The binder covers a surface of a bacterial N-acetyltransferase formed by helices, strands and connecting loops, where hydrophobic side chains lie among acidic and basic ones. The binder is a 125-residue nanobody, numbered sequentially along its chain, as is the target. All structures and outcomes are computed predictions, with no binding measured.

Target sequence: MLRIERIDPQSKAWQDFIVLCCEYFQRHWPTVYTNNSEAKIEELISSDLKQRFRQEDRGFFIMYLNDEPVAIANAWLSKDDDIILNVAEFYVRDEYHRHGLGKALWQNVISWGQSLGAVLVELETDGLKPANFFWKSLGLTVTHTAPRLRYSLTLVNK

Starting nanobody sequence: QVQLVESGGGSVQAGGSLRLSCAASGSTSRLKIMGWFRQAPGKEREGVAALLKENGETYYADSVKGRFTVSLDNAKNTVYLQMNSLKPEDTALYYCAANRDYGLLIFFYPKPFYWGQGTQVTVSA

Here is the predicted structure of the unmutated complex.
Amino acid sequence: MLRIERIDPQSKAWQDFIVLCCEYFQRHWPTVYTNNSEAKIEELISSDLKQRFRQEDRGFFIMYLNDEPVAIANAWLSKDDDIILNVAEFYVRDEYHRHGLGKALWQNVISWGQSLGAVLVELETDGLKPANFFWKSLGLTVTHTAPRLRYSLTLVNK
Amino acid sequence: QVQLVESGGGSVQAGGSLRLSCAASGSTSRLKIMGWFRQAPGKEREGVAALLKENGETYYADSVKGRFTVSLDNAKNTVYLQMNSLKPEDTALYYCAANRDYGLLIFFYPKPFYWGQGTQVTVSA
Repeated sequence: MLRIERIDPQSKAWQDFIVLCCEYFQRHWPTVYTNNSEAKIEELISSDLKQRFRQEDRGFFIMYLNDEPVAIANAWLSKDDDIILNVAEFYVRDEYHRHGLGKALWQNVISWGQSLGAVLVELETDGLKPANFFWKSLGLTVTHTAPRLRYSLTLVNK
Repeated sequence: QVQLVESGGGSVQAGGSLRLSCAASGSTSRLKIMGWFRQAPGKEREGVAALLKENGETYYADSVKGRFTVSLDNAKNTVYLQMNSLKPEDTALYYCAANRDYGLLIFFYPKPFYWGQGTQVTVSA
């Protein structure tokens, strides 16, 4: 049974969300752990995410498959002339990649952003990684190549 | 589109001071964090100091705390790094960096969204 929840720091799922965020963080920036314990990094991530939630239109998403946490997303809305959905973190645990879970989570995040008026989605990633294939398969196109790849997609409401 | 331009680098003797400036231009109203990274020869790029534009909160690497001060001139969209009591180990290429997202942890460990080209600081023994 697949379910996706949009959560906040008071949700029962918060600790599961933090654990997966820590997995994502360690995967992308492992050198941070050289001088810091896992417990300290978890505390900093939790505090940082709570701060970001209070200051922005922020969407925290967690996906469960058979009650196991398998994926998370962290997205936020910037409100310039247009409303832009920014995807800060998007992570599916490796053992679950081949089940279409990434697309399902993505559709949930996009629907949330569109419901709040987003007309564009943007994200950045590090170069030539398997994730770049995933973003392109969702129709995102590269708009900047340096210092990091930036992907975007125009969102059509209704 | 945000452009960041650093200035103020140079050579000084140990114990000296330098002030770096970083002028931000373009779509700057949405920047949340500005700050400084540095990269010494043969080392990884590391965070030095950062400032949240909204409330002025600051963060410093342990190695520079008490010696460096980051500040912001909102009217000029310019962030400064005052570097006092400089040591030879402060020798590095210093980069201005900025991000539209919050969270000082994200700024220092995740890569920032915008970067300057860097300004060299050299501290002689």

The nanobody makes most of its contacts through its CDR3 loop. Each round tests one substitution against the reference, the best design up to that point.

Round 1 tests Tyr102Trp in CDR3, where the tyrosine rests against target Arg52, Gln55 and Glu56. After this substitution, the binder is predicted to bind more loosely. The variant cannot be placed reliably, so its contacts are unknown, but the larger indole may fit poorly among these polar side chains. The starting design remains the reference.

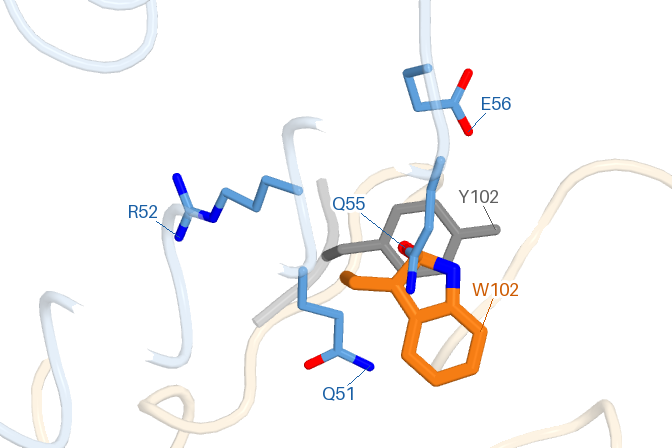
Tyr102Trp beside target Arg52, Gln55 and Glu56, with the old side chain in gray, the new one in orange and target residues in blue. Here and below, any dashes link polar atoms that lie close in one sampled model; some don't hold up in repeat predictions, and the text doesn't count them.

Round 2 tests Asp101Thr. This CDR3 aspartate forms salt bridges with target Arg52 and Arg58, and both touches and hydrogen-bonds to Trp76. The variant's modelled engagement with the target fades sharply. No dependable binding geometry emerges, probably because a neutral hydroxyl cannot replace a carboxylate between arginines. Asp101 is retained.

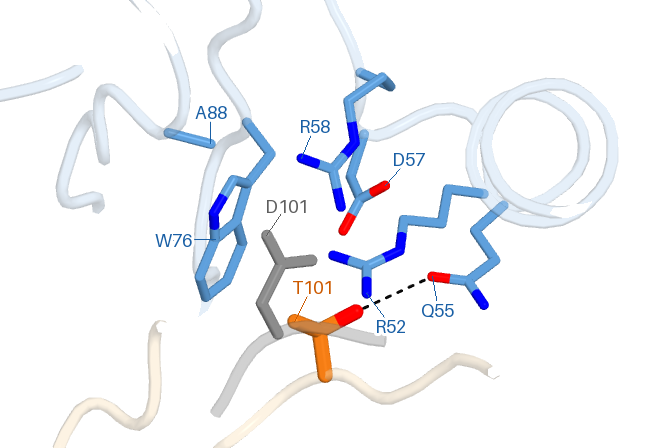
Asp101Thr with target Arg52, Arg58 and Trp76.

Round 3 tests Phe113Ile, late in CDR3, where the ring lies against target Glu124 and Arg150. The variant's affinity is estimated to be lower than that of the reference, and its position on the target is uncertain. Isoleucine plausibly gives up the ring's broad contact while offering nothing to the charged neighbors. It is not kept.

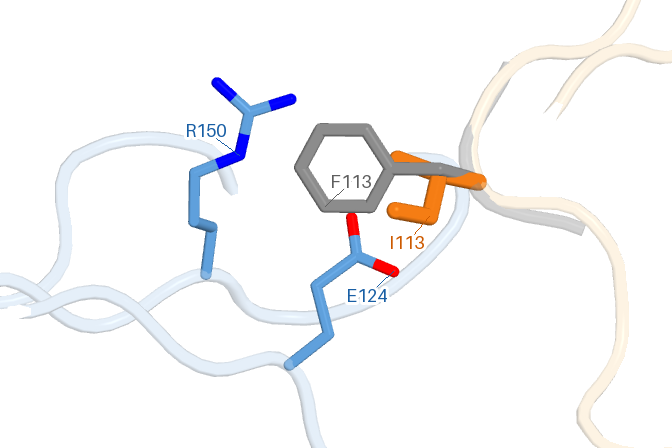
Phe113Ile, overlaid on the earlier design's pose, with target Glu124 and Arg150.

Round 4 tests Glu57Arg in CDR2, where the glutamate only grazes target Gln51. Our model estimates that the substitution diminishes binding, and it yields no trustworthy complex. So marginal a contact does not explain the loss, although a positive charge may be unwelcome near the target's arginines. The reference is unchanged.

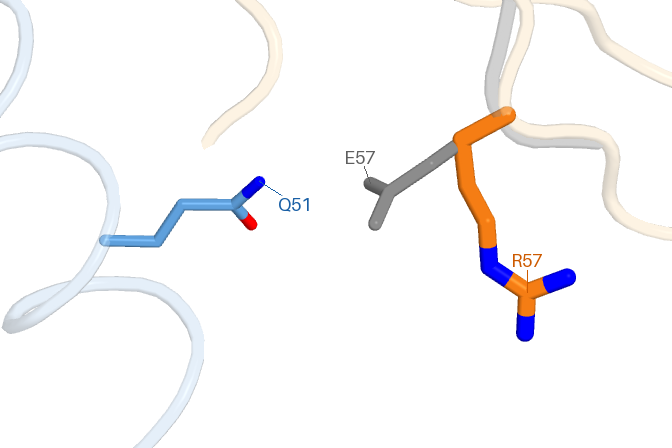
Glu57Arg, overlaid on the earlier design's pose, with target Gln51.

Round 5 tests Tyr109His. This CDR3 tyrosine sits against target Phe25 and Val32 and makes a backbone hydrogen bond with Trp29. With histidine here, the binder is predicted to bind more loosely. The pose is unresolved, but a smaller, more polar ring would be expected to cover this hydrophobic patch less well. Tyr109 stays.

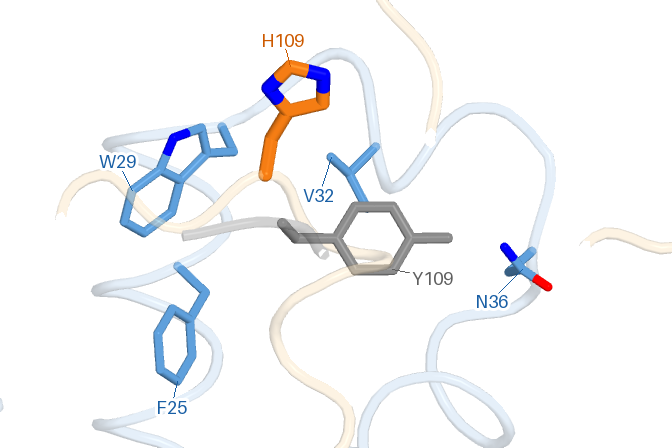
Tyr109His with target Phe25, Trp29 and Val32.

Round 6 tests Tyr102His, again replacing the ring that meets target Arg52, Gln55 and Glu56. Engagement with the target is predicted to intensify. Histidine keeps contact with Arg52 and hydrogen-bonds to its backbone. Elsewhere, binder Leu52 and Leu104 reach target Gln51, and binder Glu54 forms a salt bridge with target Arg54. A compact polar ring appears to suit this site better than tyrosine or tryptophan, perhaps letting neighboring residues settle closer. This variant becomes the reference.

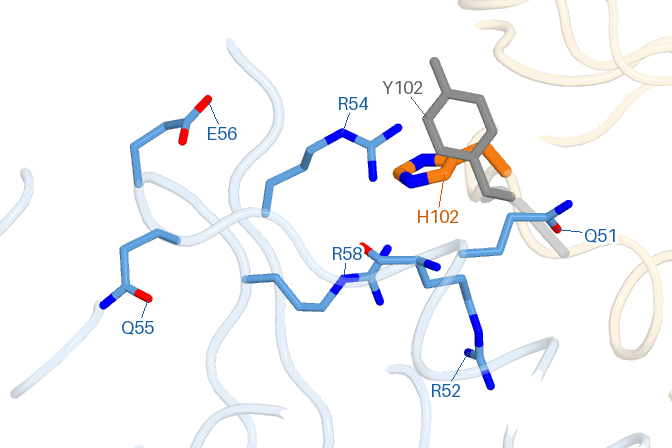
Tyr102His with target Gln51, Arg52, Arg54, Gln55 and Glu56.

Round 7 tests Phe113Arg. In the current reference, the phenylalanine contacts target Glu124, His144, Pro147 and Arg150. The variant's affinity is estimated to be far higher than that of the reference. Arginine forms salt bridges with target Glu122 and Glu124 and lies against Arg150, despite their like charges. Binder Arg100 gives up its own bridges to those glutamates, and binder Leu52 leaves target Gln51. Meanwhile, binder Asp101 and Leu105 gain contact with target Arg52 and Leu44, respectively, and the Ile106 backbone bonds to target Asp48. Charge pairing, which neither phenylalanine nor isoleucine can supply, probably drives the gain. The reference now carries Tyr102His + Phe113Arg.

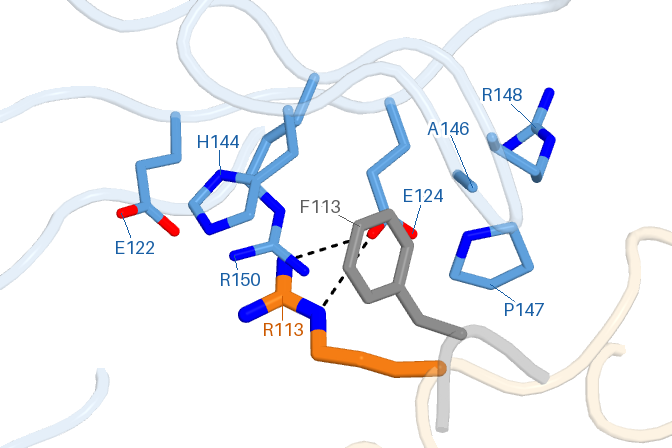
Phe113Arg with target Glu122, Glu124, His144, Pro147 and Arg150.

Round 8 tests Ile106Leu in CDR3, where isoleucine touches target Arg52 and bonds through its backbone to Asp48. Our model estimates that the substitution weakens binding. Leucine still meets Arg52, but the backbone bond disappears. Binder Leu52 regains target Gln51, while binder Arg100 loses a hydrogen bond to target Asn86 and Leu105 loses contact with target Leu44. The different branching may nudge the loop out of position, and the substitution is dropped.

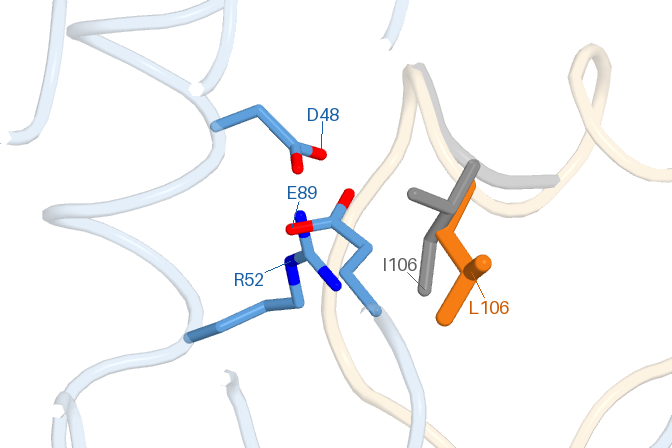
Ile106Leu with target Asp48 and Arg52.

Round 9 tests His102Tyr, restoring the original residue where histidine now touches and hydrogen-bonds to target Arg54. After this reversal, the binder is expected to bind less tightly. Tyrosine lies against target Gln51, Arg52 and Gln55 without a hydrogen bond. Salt bridges form from binder Arg100 to target Asp80 and from Asp101 to target Arg52, but the Arg100 bond to target Asn86 is lost, as is the close packing of Asp101 with target Arg52 and of Leu105 with target Leu44. The smaller, hydrogen-bonding ring again seems the better fit, so His102 stays.

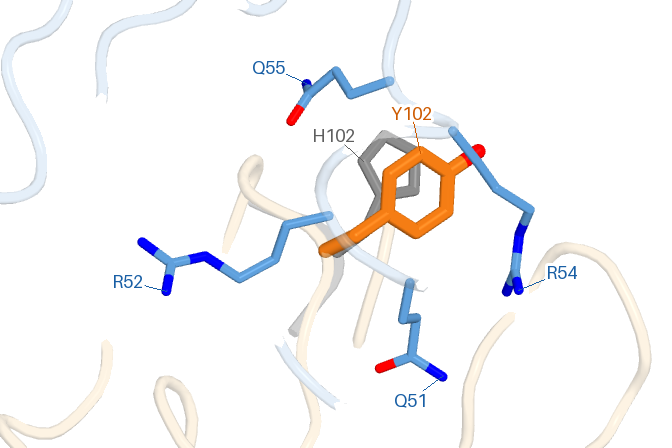
His102Tyr with target Gln51, Arg52, Arg54 and Gln55.

Round 10 tests Tyr109Trp, at the ring nestled against target Phe25, Trp29 and Val32. Computed engagement fades sharply, and the variant finds no reliable placement. Together with the histidine result, this suggests a site matched to tyrosine in both size and character, with too little room for an indole. The reference stands.

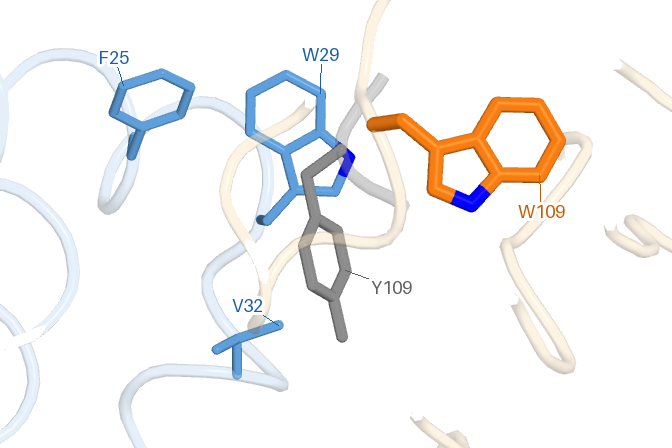
Tyr109Trp with target Phe25, Trp29 and Val32.

Round 11 tests Asp101Tyr. The aspartate here contacts target Arg52 and Trp76, pairs with Arg58 and hydrogen-bonds to Trp76. The variant's affinity is estimated to be far below that of the reference. Its contacts cannot be assigned, but tyrosine removes the charge and adds bulk in what is probably a confined site. It is discarded.

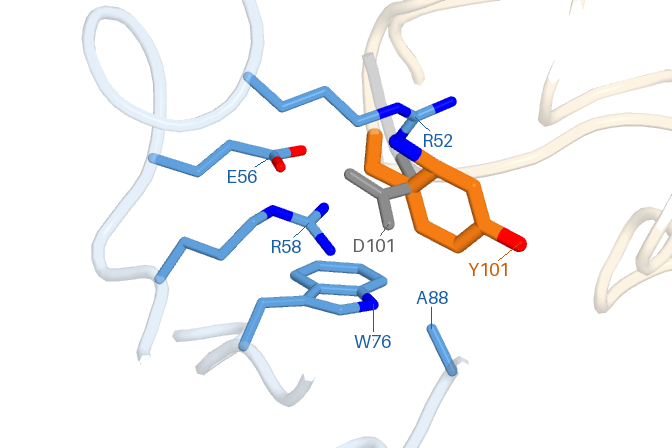
Asp101Tyr with target Arg52, Arg58 and Trp76.

Round 12 tests Leu104Pro. This CDR3 leucine touches target Gln51 and makes backbone hydrogen bonds with Asp48 and Gln51. Our model estimates that the substitution reduces binding. Proline keeps the Gln51 contact but loses the hydrogen bonds, while binder Leu105 parts from target Leu44 and Ile106 loses its bond to target Asp48. Proline has no amide hydrogen and restricts the backbone, which likely disturbs this whole segment. Leu104 is retained.

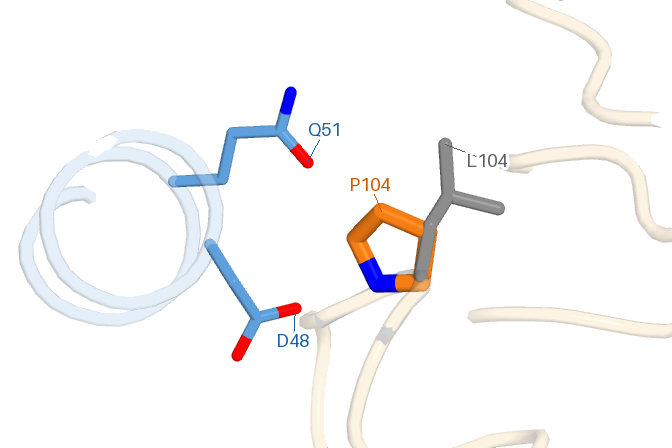
Leu104Pro with target Asp48 and Gln51.

Round 13 tests Asp101Val, replacing the carboxylate held among target Arg52, Arg58 and Trp76. With valine, the binder is predicted to bind far more loosely, and no credible arrangement is obtained. Small polar, large aromatic and small hydrophobic replacements all fare badly here, which points to their shared lack of negative charge as the cause. Asp101 stays.

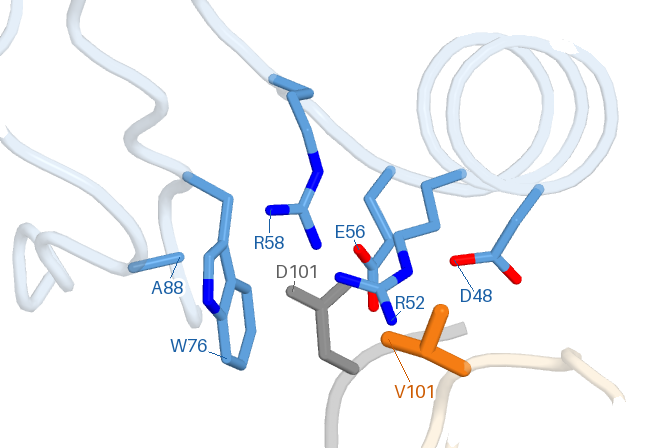
Asp101Val with target Arg52, Arg58 and Trp76.

Round 14 tests Gly103Thr in CDR3, where glycine makes only glancing contact with target Asp48, Gln51 and Arg52. Modelled engagement falls steeply, and the binding mode is left undefined. The faint contacts alone do not account for this. Glycine may permit a turn, or a close approach to the target, that a branched side chain prevents. The reference keeps Gly103.

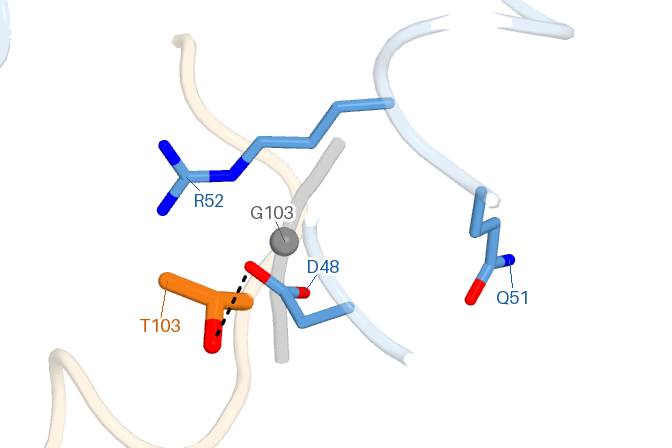
Gly103Thr with target Asp48, Gln51 and Arg52.

Round 15 tests Pro112Arg, at a CDR3 proline that just brushes target Pro147. The variant's affinity is estimated to be much lower than that of the reference, and its docking is uncertain. Direct contact offers little explanation, but the proline may hold the loop in a shape that presents neighboring Arg113. The substitution is not adopted.

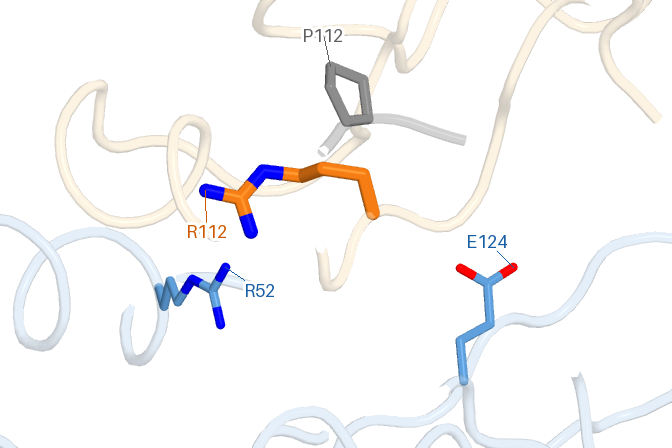
Pro112Arg with target Arg52 and Glu124.

Round 16 tests Ile106Pro, returning to the residue that lies against target Arg52 and bonds through its backbone to Asp48. Our model estimates that the substitution greatly diminishes binding. No convincing complex results, plausibly because proline cannot donate a backbone hydrogen bond to Asp48 and forces a different loop shape. The reference is unchanged.

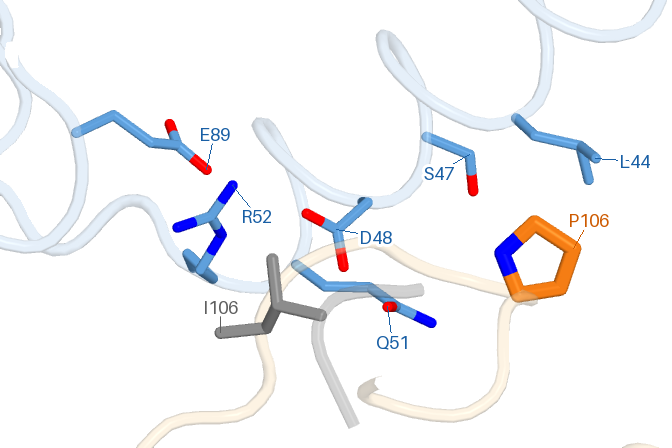
Ile106Pro, overlaid on the earlier design's pose, with target Asp48 and Arg52.

Round 17 tests Ile106Ser, at the same point of contact with target Arg52 and Asp48. After this substitution, the binder is predicted to bind tighter. Serine gives up the Arg52 contact but preserves the backbone bond to Asp48 and adds a side-chain hydrogen bond to it. Binder Leu52 regains target Gln51, while Arg30 in CDR1 loses its close packing with target Asp80. Taken with leucine and proline, this suggests that bonding to Asp48 matters more here than hydrophobic bulk. The variant becomes the reference.

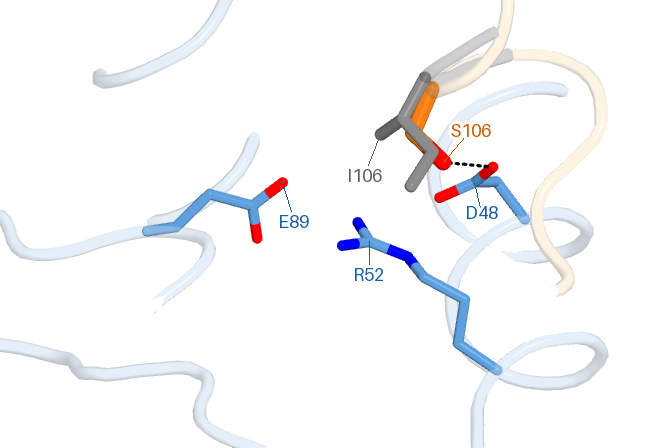
Ile106Ser with target Asp48 and Arg52.

The best design overall carries Tyr102His + Ile106Ser + Phe113Arg. It is predicted to bind far better than the starting nanobody, and its interface is modelled with confidence.

Final nanobody sequence: QVQLVESGGGSVQAGGSLRLSCAASGSTSRLKIMGWFRQAPGKEREGVAALLKENGETYYADSVKGRFTVSLDNAKNTVYLQMNSLKPEDTALYYCAANRDHGLLSFFYPKPRYWGQGTQVTVSA

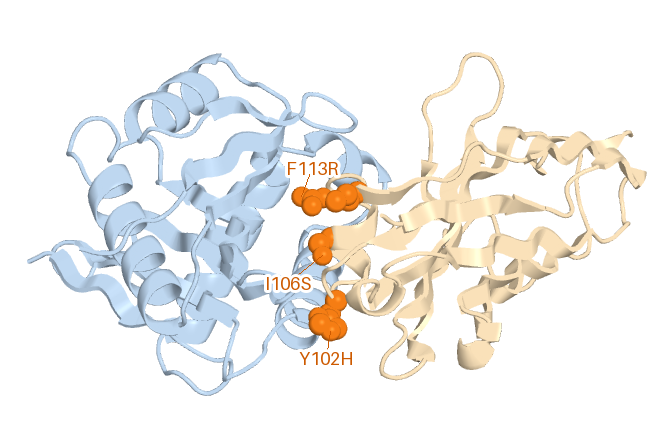
The final complex, with the target in pale blue, the binder in pale orange and the side chains that differ from the start as orange spheres.

For this target, the predictions favor a CDR3 that matches each charged patch with the opposite charge. Binder position 101 calls for aspartate, which pairs with target Arg52 and Arg58 and bonds to Trp76. Position 113 favors arginine facing target Glu122 and Glu124, even with Arg150 alongside. Position 102 prefers a compact, hydrogen-bonding histidine near target Arg52 and Arg54. Positions 104 to 106 need a backbone free to bond with target Asp48 and Gln51, helped by a serine hydroxyl at 106.

The hydrophobic patch around target Phe25, Trp29 and Val32 favors tyrosine at binder position 109, with Leu105 covering nearby target Leu44 and Ile45. Binder Pro110 and framework Trp115 add contacts with target Trp29 and Pro147, respectively, although neither is varied here.

The predictions argue against neutral residues at binder position 101, larger rings at 102, histidine or tryptophan at 109, isoleucine at 113, leucine at 106 and proline at 104 or 106. They also favor leaving binder Glu57, Gly103 and Pro112 in place, since a residue with little direct contact can still be costly to replace.